Student: The target is a TetR family transcriptional regulator from Actinomycetes: MTKSDRTTTGDRTATRDKERTRRAILDAAEAVFTERGANVALADIAVAAGVTKSGLMHHFPHREALVNGVAEHILTRLHEEVRAQIDLSENRPGKFTRAYIRAFTGDSEYVKRVLAPTSLITTLGTSPEREALYERDARILADAFAADGLPHTRVLLIRYATEGLAVAAASPYLSDEDLETARAELLAMTEVE

The starting nanobody, numbered sequentially, is: QVQLVESGGGLVQAGGSLRLSCAASGYTSSLATMGWFRQAPGKEREGVAAMLLSDGSTLYADSVKGRFTISRDKGKNTVYLQMDSLKPEDTATYYCAAGSNIYFFLGPDHWGQGTQVTVSS

A model of the two together, with the target as the first chain:
């Protein structure tokens, strides 16, 4: 049964509760998959999320739906990290690219965990639905970088150096000092002379 | 095609409040973001506030943080900008903007005609 029998106020409250519950399930599933792997029973994920198994299955009718949801959730959280670094008042080239550098080479424990050498996305495996998700995400990023007003080849180098540093920062092979130095150089590369 | 119509601008004394509205119509299902830009005379247009329509998350320019609040009515594709503690430097034409990309401030696809906000001392 849906929320179709509610007024405007009731519909808004119920919809917010439904989205909050969905997010809580995804947060719990991401954490559990990261710690214990993808073979964890759905009932254990429901317990971790503070919901019943029926409640979880209302949002995610089967395991593959939950796995697809977690993959999307990881990408959403990474975009949240980047958006938090955007300075809306900037009117010069490199606004998005600087935000990307800050998010991926900063202090975020989430970014470091997600981009560790054995990332959860790799562990979840592939499927047509996840491949389509990644292609859409790649287009979002490509469009954002293309619109940023920096030379394409410069953006290409900065983007992939930034991503490489983010991965390395999750390992003992890159010191915090070297990360900060590289970050400063990448930020300098976004300035037009 | 998407159309954006702003309302609620006007003249207000410093320290006062105004609430802007932006109604979106047309092919709105493709929209990912809505928000507000402003442009004062002789200055470049700047982003003020934005909302990601999928989850309601918000972003604000530092100059308005704590004073301005973006909100929406989910059922009507309408976003609002509540502007409190207004200052003379908030005087500008305010534009509603929307886009299909979650990074709409890098190139909104759609713009309203603008509404004037004037804050007198």
């Amino acid at each position: 049964m849906t929320k179709s029998d509610r007024t405007t106020t009731g519909d808004r409250t119920a919809t917010r509760d439904k989205e909050r519950t969905r997010r809580a399930i995804l947060d719990a599933a991401e954490a559990v998959f990261t710690e214990r792997g993808a073979n964890v029973a759905l009932a254990d994920i429901a317990v971790a999320a503070g919901v019943t198994k029926s409640g979880l299955m209302h949002h995610f009718p089967h395991r593959e739906a939950l796995v697809n949801g977690v993959a999307e959730h990881i990408l959403t959280r990474l975009h949240e990290e980047v958006r938090a670094q955007i300075d809306l008042s900037e009117n010069r080239p490199g606004k998005f690219t600087r935000a990307y550098i800050r998010a991926f080479t900063g202090d975020s424990e989430y970014v470091k965990r997600v981009l560790a050498p054995t990332s959860l996305i790799t562990t979840l495996g592939t499927s047509p639905e996840r491949e389509a998700l990644y292609e859409r995400d790649a287009r979002i990023l490509a469009d954002a970088f293309a619109a940023d007003g920096l030379p394409h080849t410069r953006v290409l180098l900065i983007r992939y150096a930034t991503e490489g540093l983010a991965v390395a920062a999750a390992s003992p092979y890159l010191s915090d000092e070297d990360l900060e130095t590289a970050r400063a150089e990448l930020l300098a590369m976004t300035e037009v002379e | 095609q998407v159309q954006l119509v702003e309302s609620g601008g006007g003249l207000v004394q410093a320290g006062g409040s105004l609430r802007l509205s932006c109604a979106a119509s047309g092919y709105t299902s493709s929209l990912a973001t809505m928000g507000w830009f402003r442009q004062a005379p002789g200055k470049e247009r700047e982003g003020v506030a934005a909302m990601l329509l999928s989850d309601g998350s918000t972003l604000y320019a530092d100059s308005v943080k704590g004073r301005f609040t973006i909100s929406r009515d989910k059922g009507k594709n309408t976003v609002y900008l509540q502007m409190d503690s207004l200052k003379p430097e908030d005087t500008a034409t305010y534009y509603c903007a929307a886009g299909s990309n979650i990074y709409f401030f890098l190139g909104p696809d759609h713009w309203g005609q603008g509404t004037q906000v004037t804050v007198s001392s």

Tutor: All structures and binding outcomes here come from computation rather than measurement.

Student: The first step is Ser57Arg in the binder's CDR2, where serine grazes the target's Arg83. Is it predicted to bind more strongly?

Tutor: No, it appears to bind far more weakly, with no reliable pose. A long positive side chain may be repelled by Arg83.

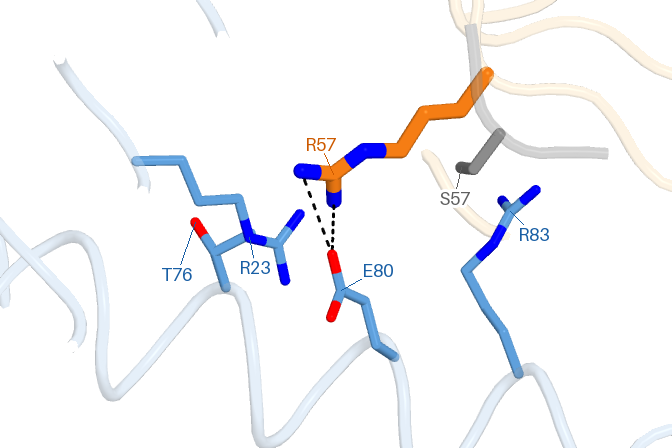
Ser57Arg near the target's Glu80 and Arg83, with the old side chain gray, the new one orange and target residues blue. The close-ups each come from a single predicted structure, whose polar contacts are dashed; the discussion ignores those that don't recur across predictions.

Student: The binder's Ile102, in CDR3, rests against the target's His79 and Ile140. Is Ile102Glu stronger, weaker or unchanged?

Tutor: Stronger, by prediction. Glutamate forms a salt bridge with the target's Arg83, and that charge pairing probably explains the gain. This becomes the reference.

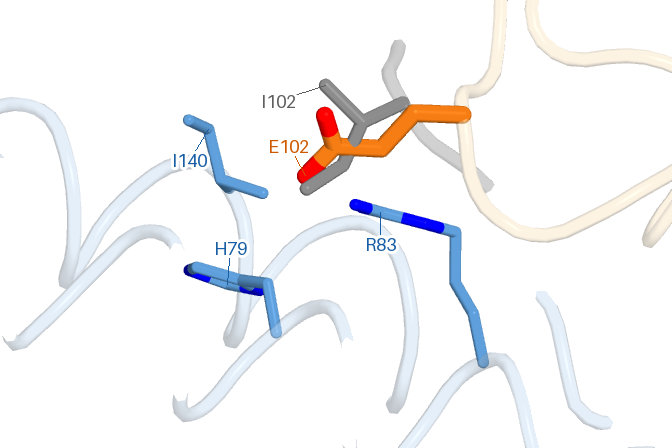
Ile102Glu with the target's His79, Arg83 and Ile140.

Student: Leu106, in CDR3, meets the target's Phe96 and Ala144. Does Leu106Ile strengthen or weaken binding?

Tutor: Neither; predicted binding stays about the same. Isoleucine also reaches the target's Lys95 and Ala147, but seemingly does a similar hydrophobic job. The reference stays.

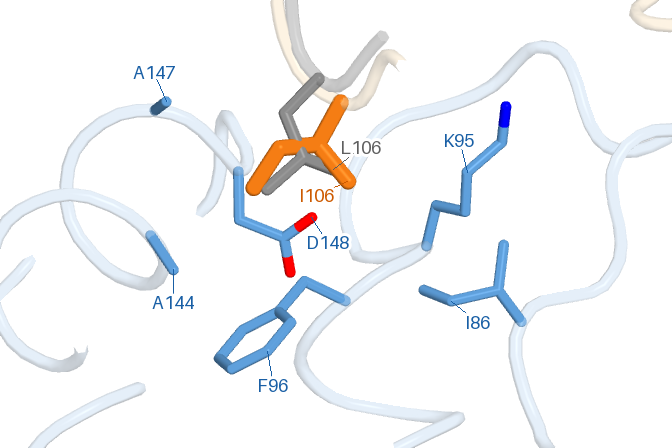
Leu106Ile with the target's Lys95, Phe96, Ala144 and Ala147.

Student: Gly107, in CDR3, has no lasting target contact. Does Gly107Lys weaken the interaction?

Tutor: No, the modelled interaction is essentially unaffected. Lysine only brushes the target's Ala147, while the binder's Tyr103 gains contact with the target's Ile140. The swap is set aside.

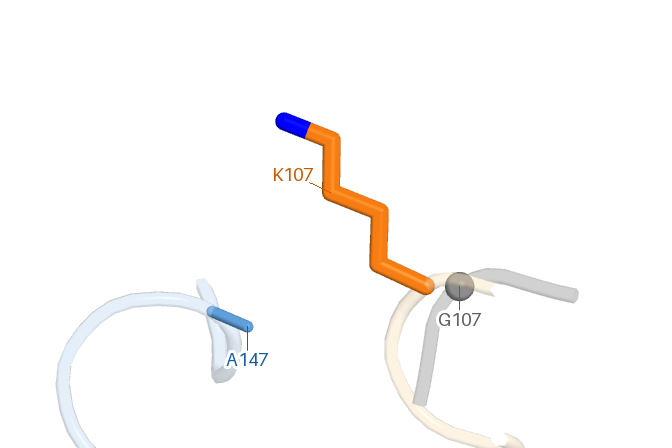
Gly107Lys beside the target's Ala147.

Student: True or false: making Leu106Ile and Gly107Lys together would favor binding.

Tutor: True, the predictions say. Ile106 lies against the target's Phe96, Ala144 and Ala147, and Lys107 and Tyr103 behave as in the previous step. Small effects may add up, though the contacts don't show why both swaps are needed. Both join Glu102 in the reference.

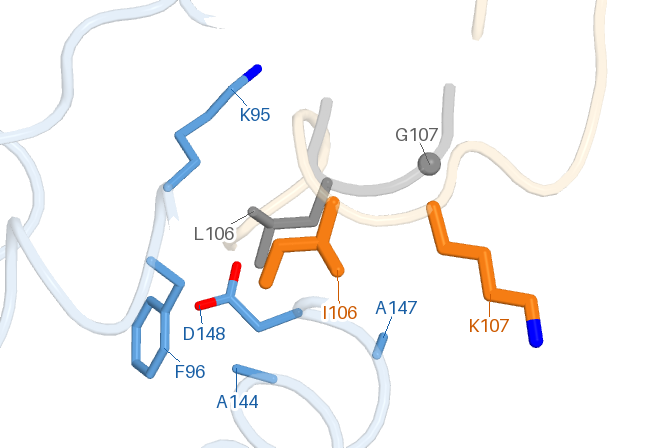
Leu106Ile and Gly107Lys with the target's Phe96, Ala144 and Ala147.

Student: Tyr103, in CDR3, hydrogen-bonds to the target's His79 and nestles among Val82, Arg83, Ile86, Phe96, Ile140 and Ala144. Is Tyr103Leu predicted to bind more strongly?

Tutor: No, it appears far weaker. Leucine holds no stable contact, the binder shifts, and Glu102 loses its salt bridge. Tyrosine's ring and hydroxyl likely anchor the loop.

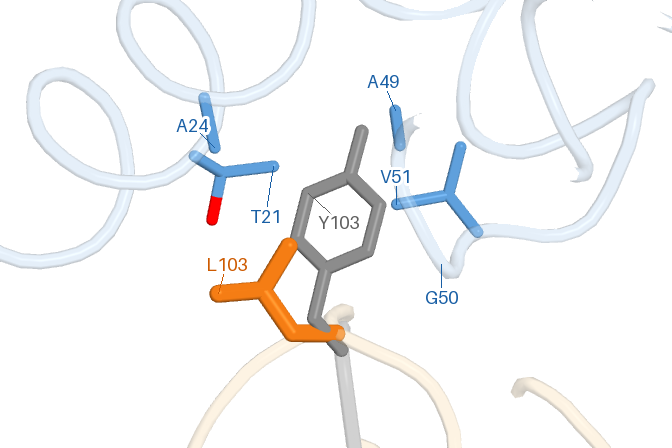
Tyr103Leu, with the old binder overlaid on the new pose, near the target's Thr21, Ala24 and Val51.

Student: Phe105, in CDR3, covers Ile86 and Leu88 on a target loop. Where does Phe105Lys fall: stronger, weaker or unchanged?

Tutor: Much weaker, as modelled. Lysine lies against the target's Ala147 instead. The pose moves, and the backbone hydrogen bond to Leu88 passes from the binder's Gly47 to its Tyr60. A charge probably suits this greasy patch poorly.

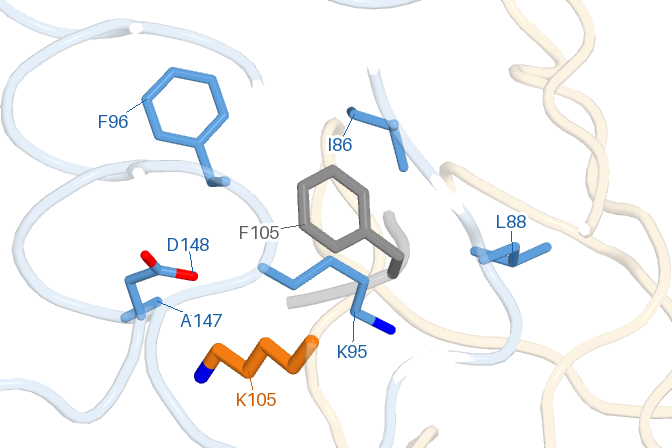
Phe105Lys with the target's Ile86, Leu88 and Ala147.

Student: In CDR3, Asn101 skims the target's Ile140, Asp143 and Ala144, while Ile106 sits on Phe96, Ala144 and Ala147. Do Asn101Phe and Ile106Thr together strengthen or weaken binding?

Tutor: They are predicted to weaken it greatly, leaving no trustworthy pose. The ring may crowd the site, or threonine may be too polar; their effects can't be separated.

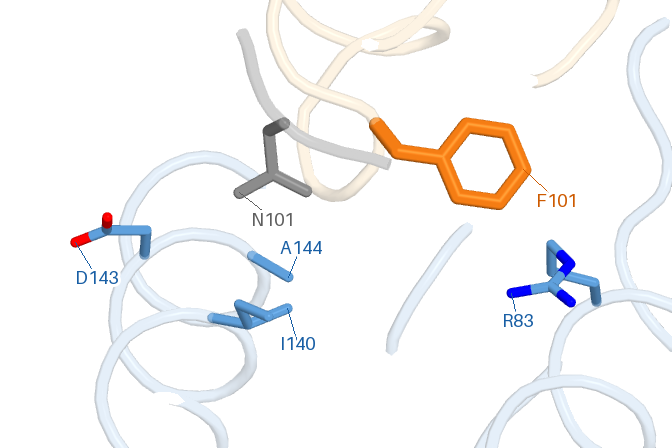
Asn101Phe, overlaid on the earlier pose, near the target's Ile140, Asp143 and Ala144.

Student: Leu52, in CDR2, just reaches the target's Arg83, and Phe104, in CDR3, has no regular contact. Does Leu52Pro with Phe104Asn weaken the interaction?

Tutor: Yes, the computed interaction weakens. Pro52 presses on Arg83, which gains a salt bridge with the binder's Asp55, and Asn104 stays clear of the target. But the binder's Leu59 loses the target's Ile86, so CDR2 may be distorted.

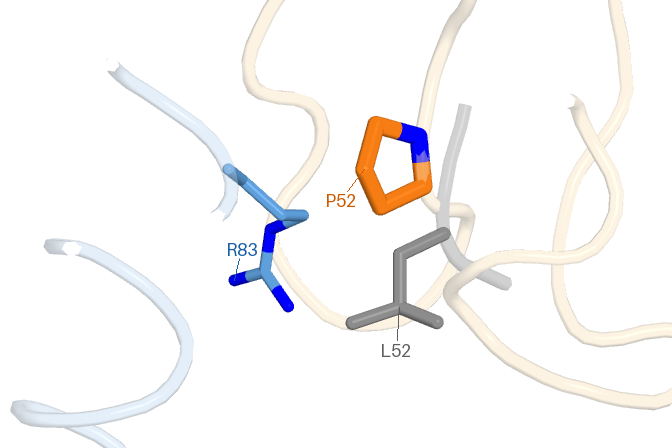
Leu52Pro beside the target's Arg83.

Student: Leu59, in CDR2, touches the target's Ile86 and Leu88. True or false: Leu59Val would favor binding.

Tutor: False; it is expected to disfavor binding. Valine keeps Leu88 but loses Ile86, presumably because it is shorter.

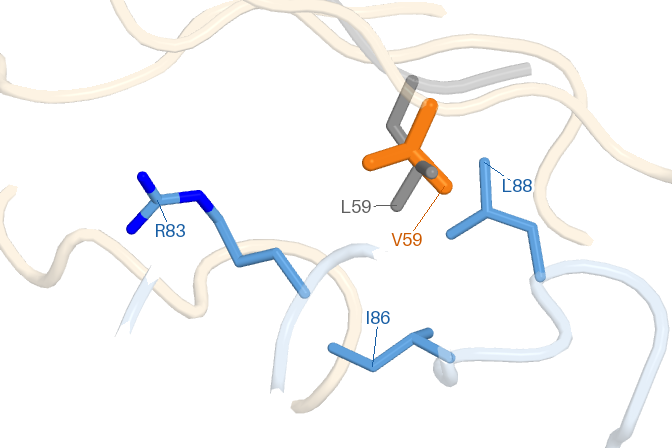
Leu59Val with the target's Ile86 and Leu88.

Student: Leu59Phe and Tyr103Ser change that leucine and the tyrosine bonded to the target's His79. Is this variant predicted to bind more strongly?

Tutor: No, it appears far weaker and has no dependable pose. Losing tyrosine could suffice, given Tyr103Leu, so Phe59 can't be judged separately.

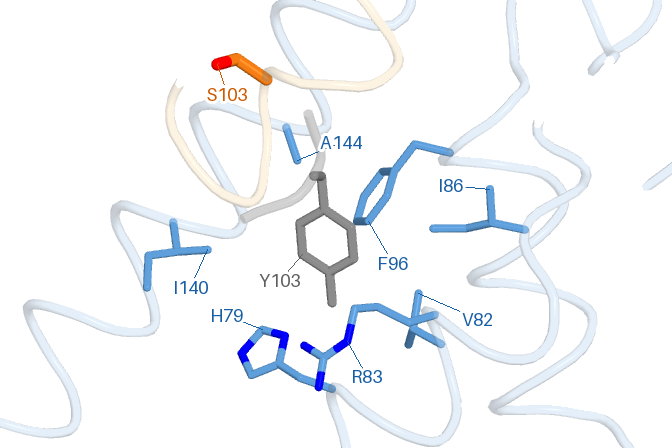
Tyr103Ser, overlaid on the earlier pose, with the target's His79, Phe96 and Ile140.

Student: Tyr103Gly removes the side chain from that pocket between the target's His79 and Phe96. Stronger, weaker or no change?

Tutor: A far weaker binder is predicted. Glycine makes no lasting contact, the pose shifts, and Glu102's salt bridge breaks, suggesting that it depends on the neighboring tyrosine.

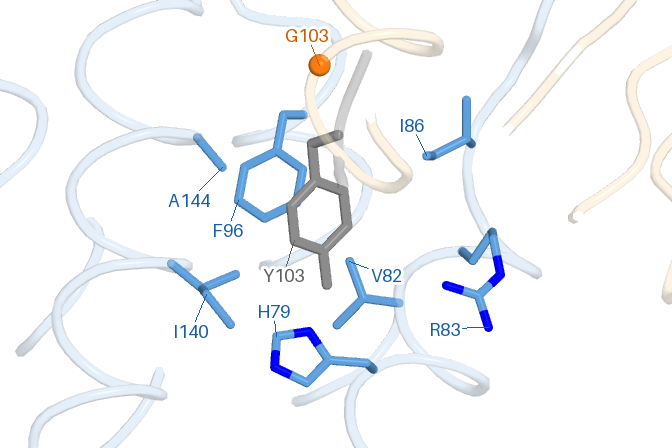
Tyr103Gly with the target's His79, Arg83 and Phe96.

Student: In the reference, Glu102 pairs with the target's Arg83, hydrogen-bonds to His79 and touches Ile140. Does Glu102Tyr strengthen or weaken binding?

Tutor: It is predicted to weaken it. Tyrosine keeps only Ile140. The binder's Phe104 gains Arg83, but Tyr103 loses Ile86 and Phe105 loses Leu88. As with the original isoleucine, bulk seems a poor substitute for negative charge.

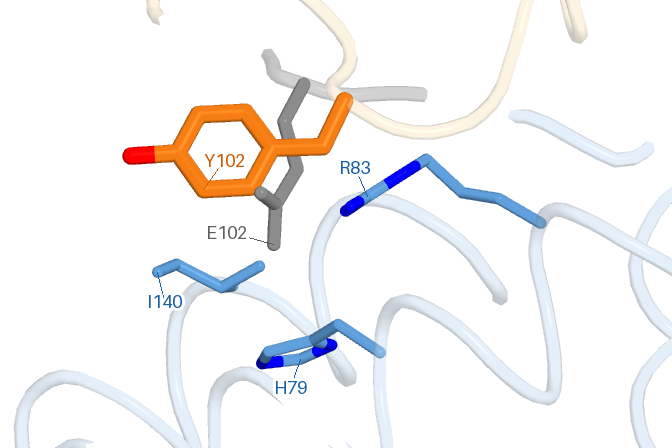
Glu102Tyr with the target's His79, Arg83 and Ile140.

Student: Tyr103Val and Phe104Ile alter the pocket tyrosine and its neighbor, which lacks steady contacts. Do they weaken the interaction?

Tutor: Yes, sharply, in the prediction. Val103 touches the target's His79, Phe96, Ile140 and Ala144, and Ile104 reaches Phe96 and Ala144. Yet the hydrogen bonds to His79 and Glu102's salt bridge vanish. Hydrophobic filling alone seems insufficient.

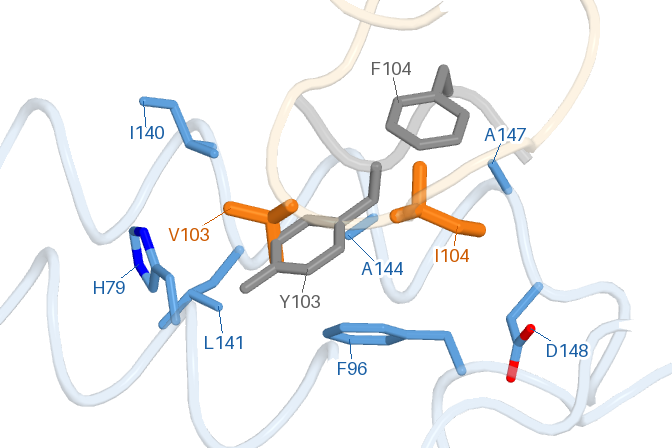
Tyr103Val and Phe104Ile with the target's His79, Phe96, Ile140 and Ala144.

Student: Asn101 lightly touches the target around Ile140, and Lys107 brushes Ala147. True or false: Asn101Tyr with Lys107Met would favor binding.

Tutor: False; predicted binding drops. Tyr101 finds no stable contact, Met107 still grazes Ala147, and the binder's framework Glu44 loses the target's Asn91. A ring may fit poorly at 101, but neither swap is isolated.

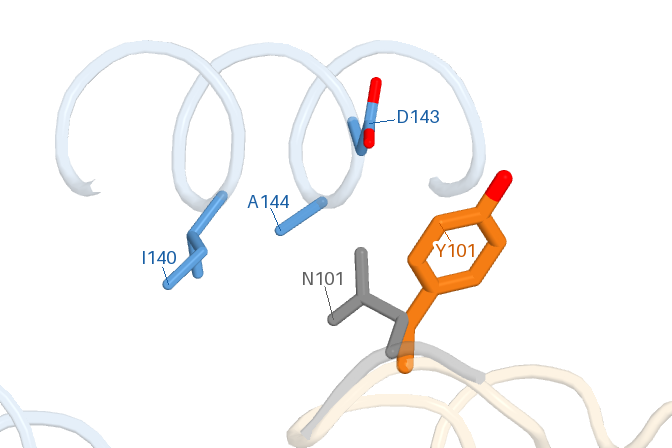
Asn101Tyr near the target's Ile140, Asp143 and Ala144.

Student: Is Leu52Pro alone, replacing the leucine that grazes the target's Arg83, predicted to bind more strongly?

Tutor: No, it appears far weaker. Pro52 and Asp55 again engage Arg83, but Glu102 loses the target's His79 and Ile140. Proline's rigid backbone may disturb nearby loops. The contacts don't explain why the drop is smaller with Phe104Asn.

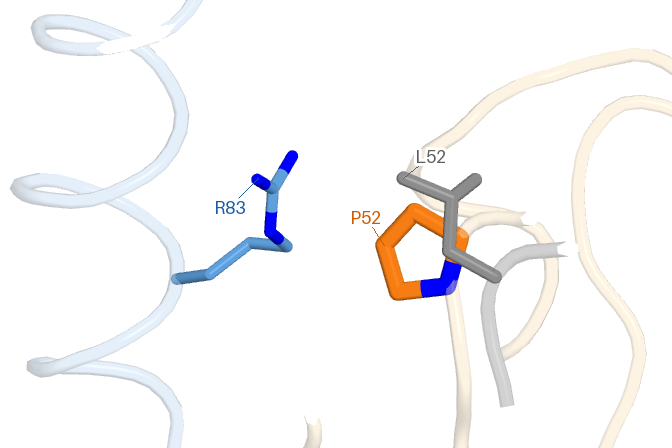
Leu52Pro alone, beside the target's Arg83.

Student: Thr33, in CDR1, has no sustained target contact. Is Thr33Gly stronger, weaker or unchanged?

Tutor: Stronger, as computed, and it is kept. Glycine makes no lasting contact either, but the binder's Leu52 settles onto the target's Arg83 and Ile106 reaches Lys95, although Glu102's hydrogen bond to His79 goes. The effect is probably indirect, perhaps giving the loops room.

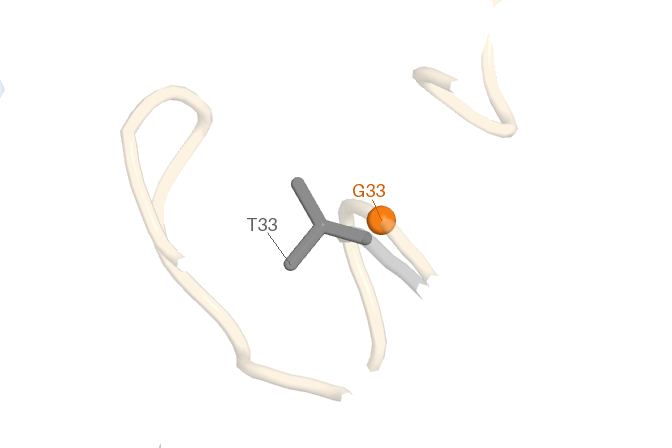
Thr33Gly, with no target residue close enough to draw.

Student: Which design is best overall?

Tutor: The one carrying Thr33Gly, Ile102Glu, Leu106Ile and Gly107Lys, predicted to bind far better than the start, with a confidently modelled interface: QVQLVESGGGLVQAGGSLRLSCAASGYTSSLAGMGWFRQAPGKEREGVAAMLLSDGSTLYADSVKGRFTISRDKGKNTVYLQMDSLKPEDTATYYCAAGSNEYFFIKPDHWGQGTQVTVSS

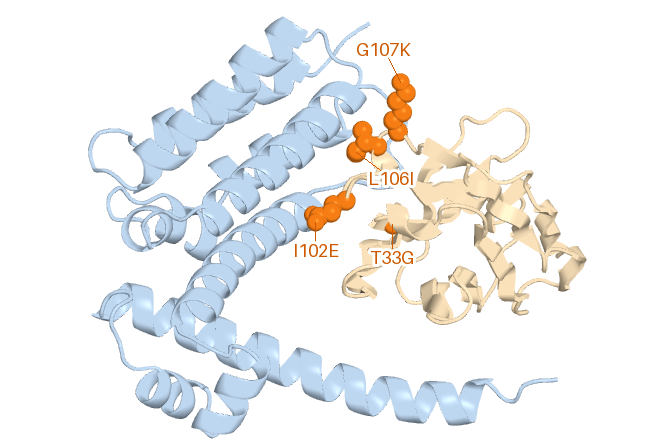
The final complex, with the target pale blue, the binder pale orange and the changed side chains as orange spheres.

Student: What does this target want from a binder?

Tutor: The predictions favor tyrosine at binder position 103, filling the pocket between the target's helices and hydrogen-bonding to His79, with glutamate at 102 pairing with Arg83. The target's Ile86 and Leu88 suit hydrophobic cover from Phe105 and Leu59, while the framework's Gly47 bonds to Leu88's backbone and Glu44 to Asn91. Isoleucine at 106, against the target's Phe96, helps together with Lys107, and glycine is favored at 33.

They disfavor smaller residues at 103, lysine at 105, arginine at 57, proline at 52, valine at 59 and tyrosine at 102. Aromatic rings at 101 are also suspect, though they appear only alongside other swaps.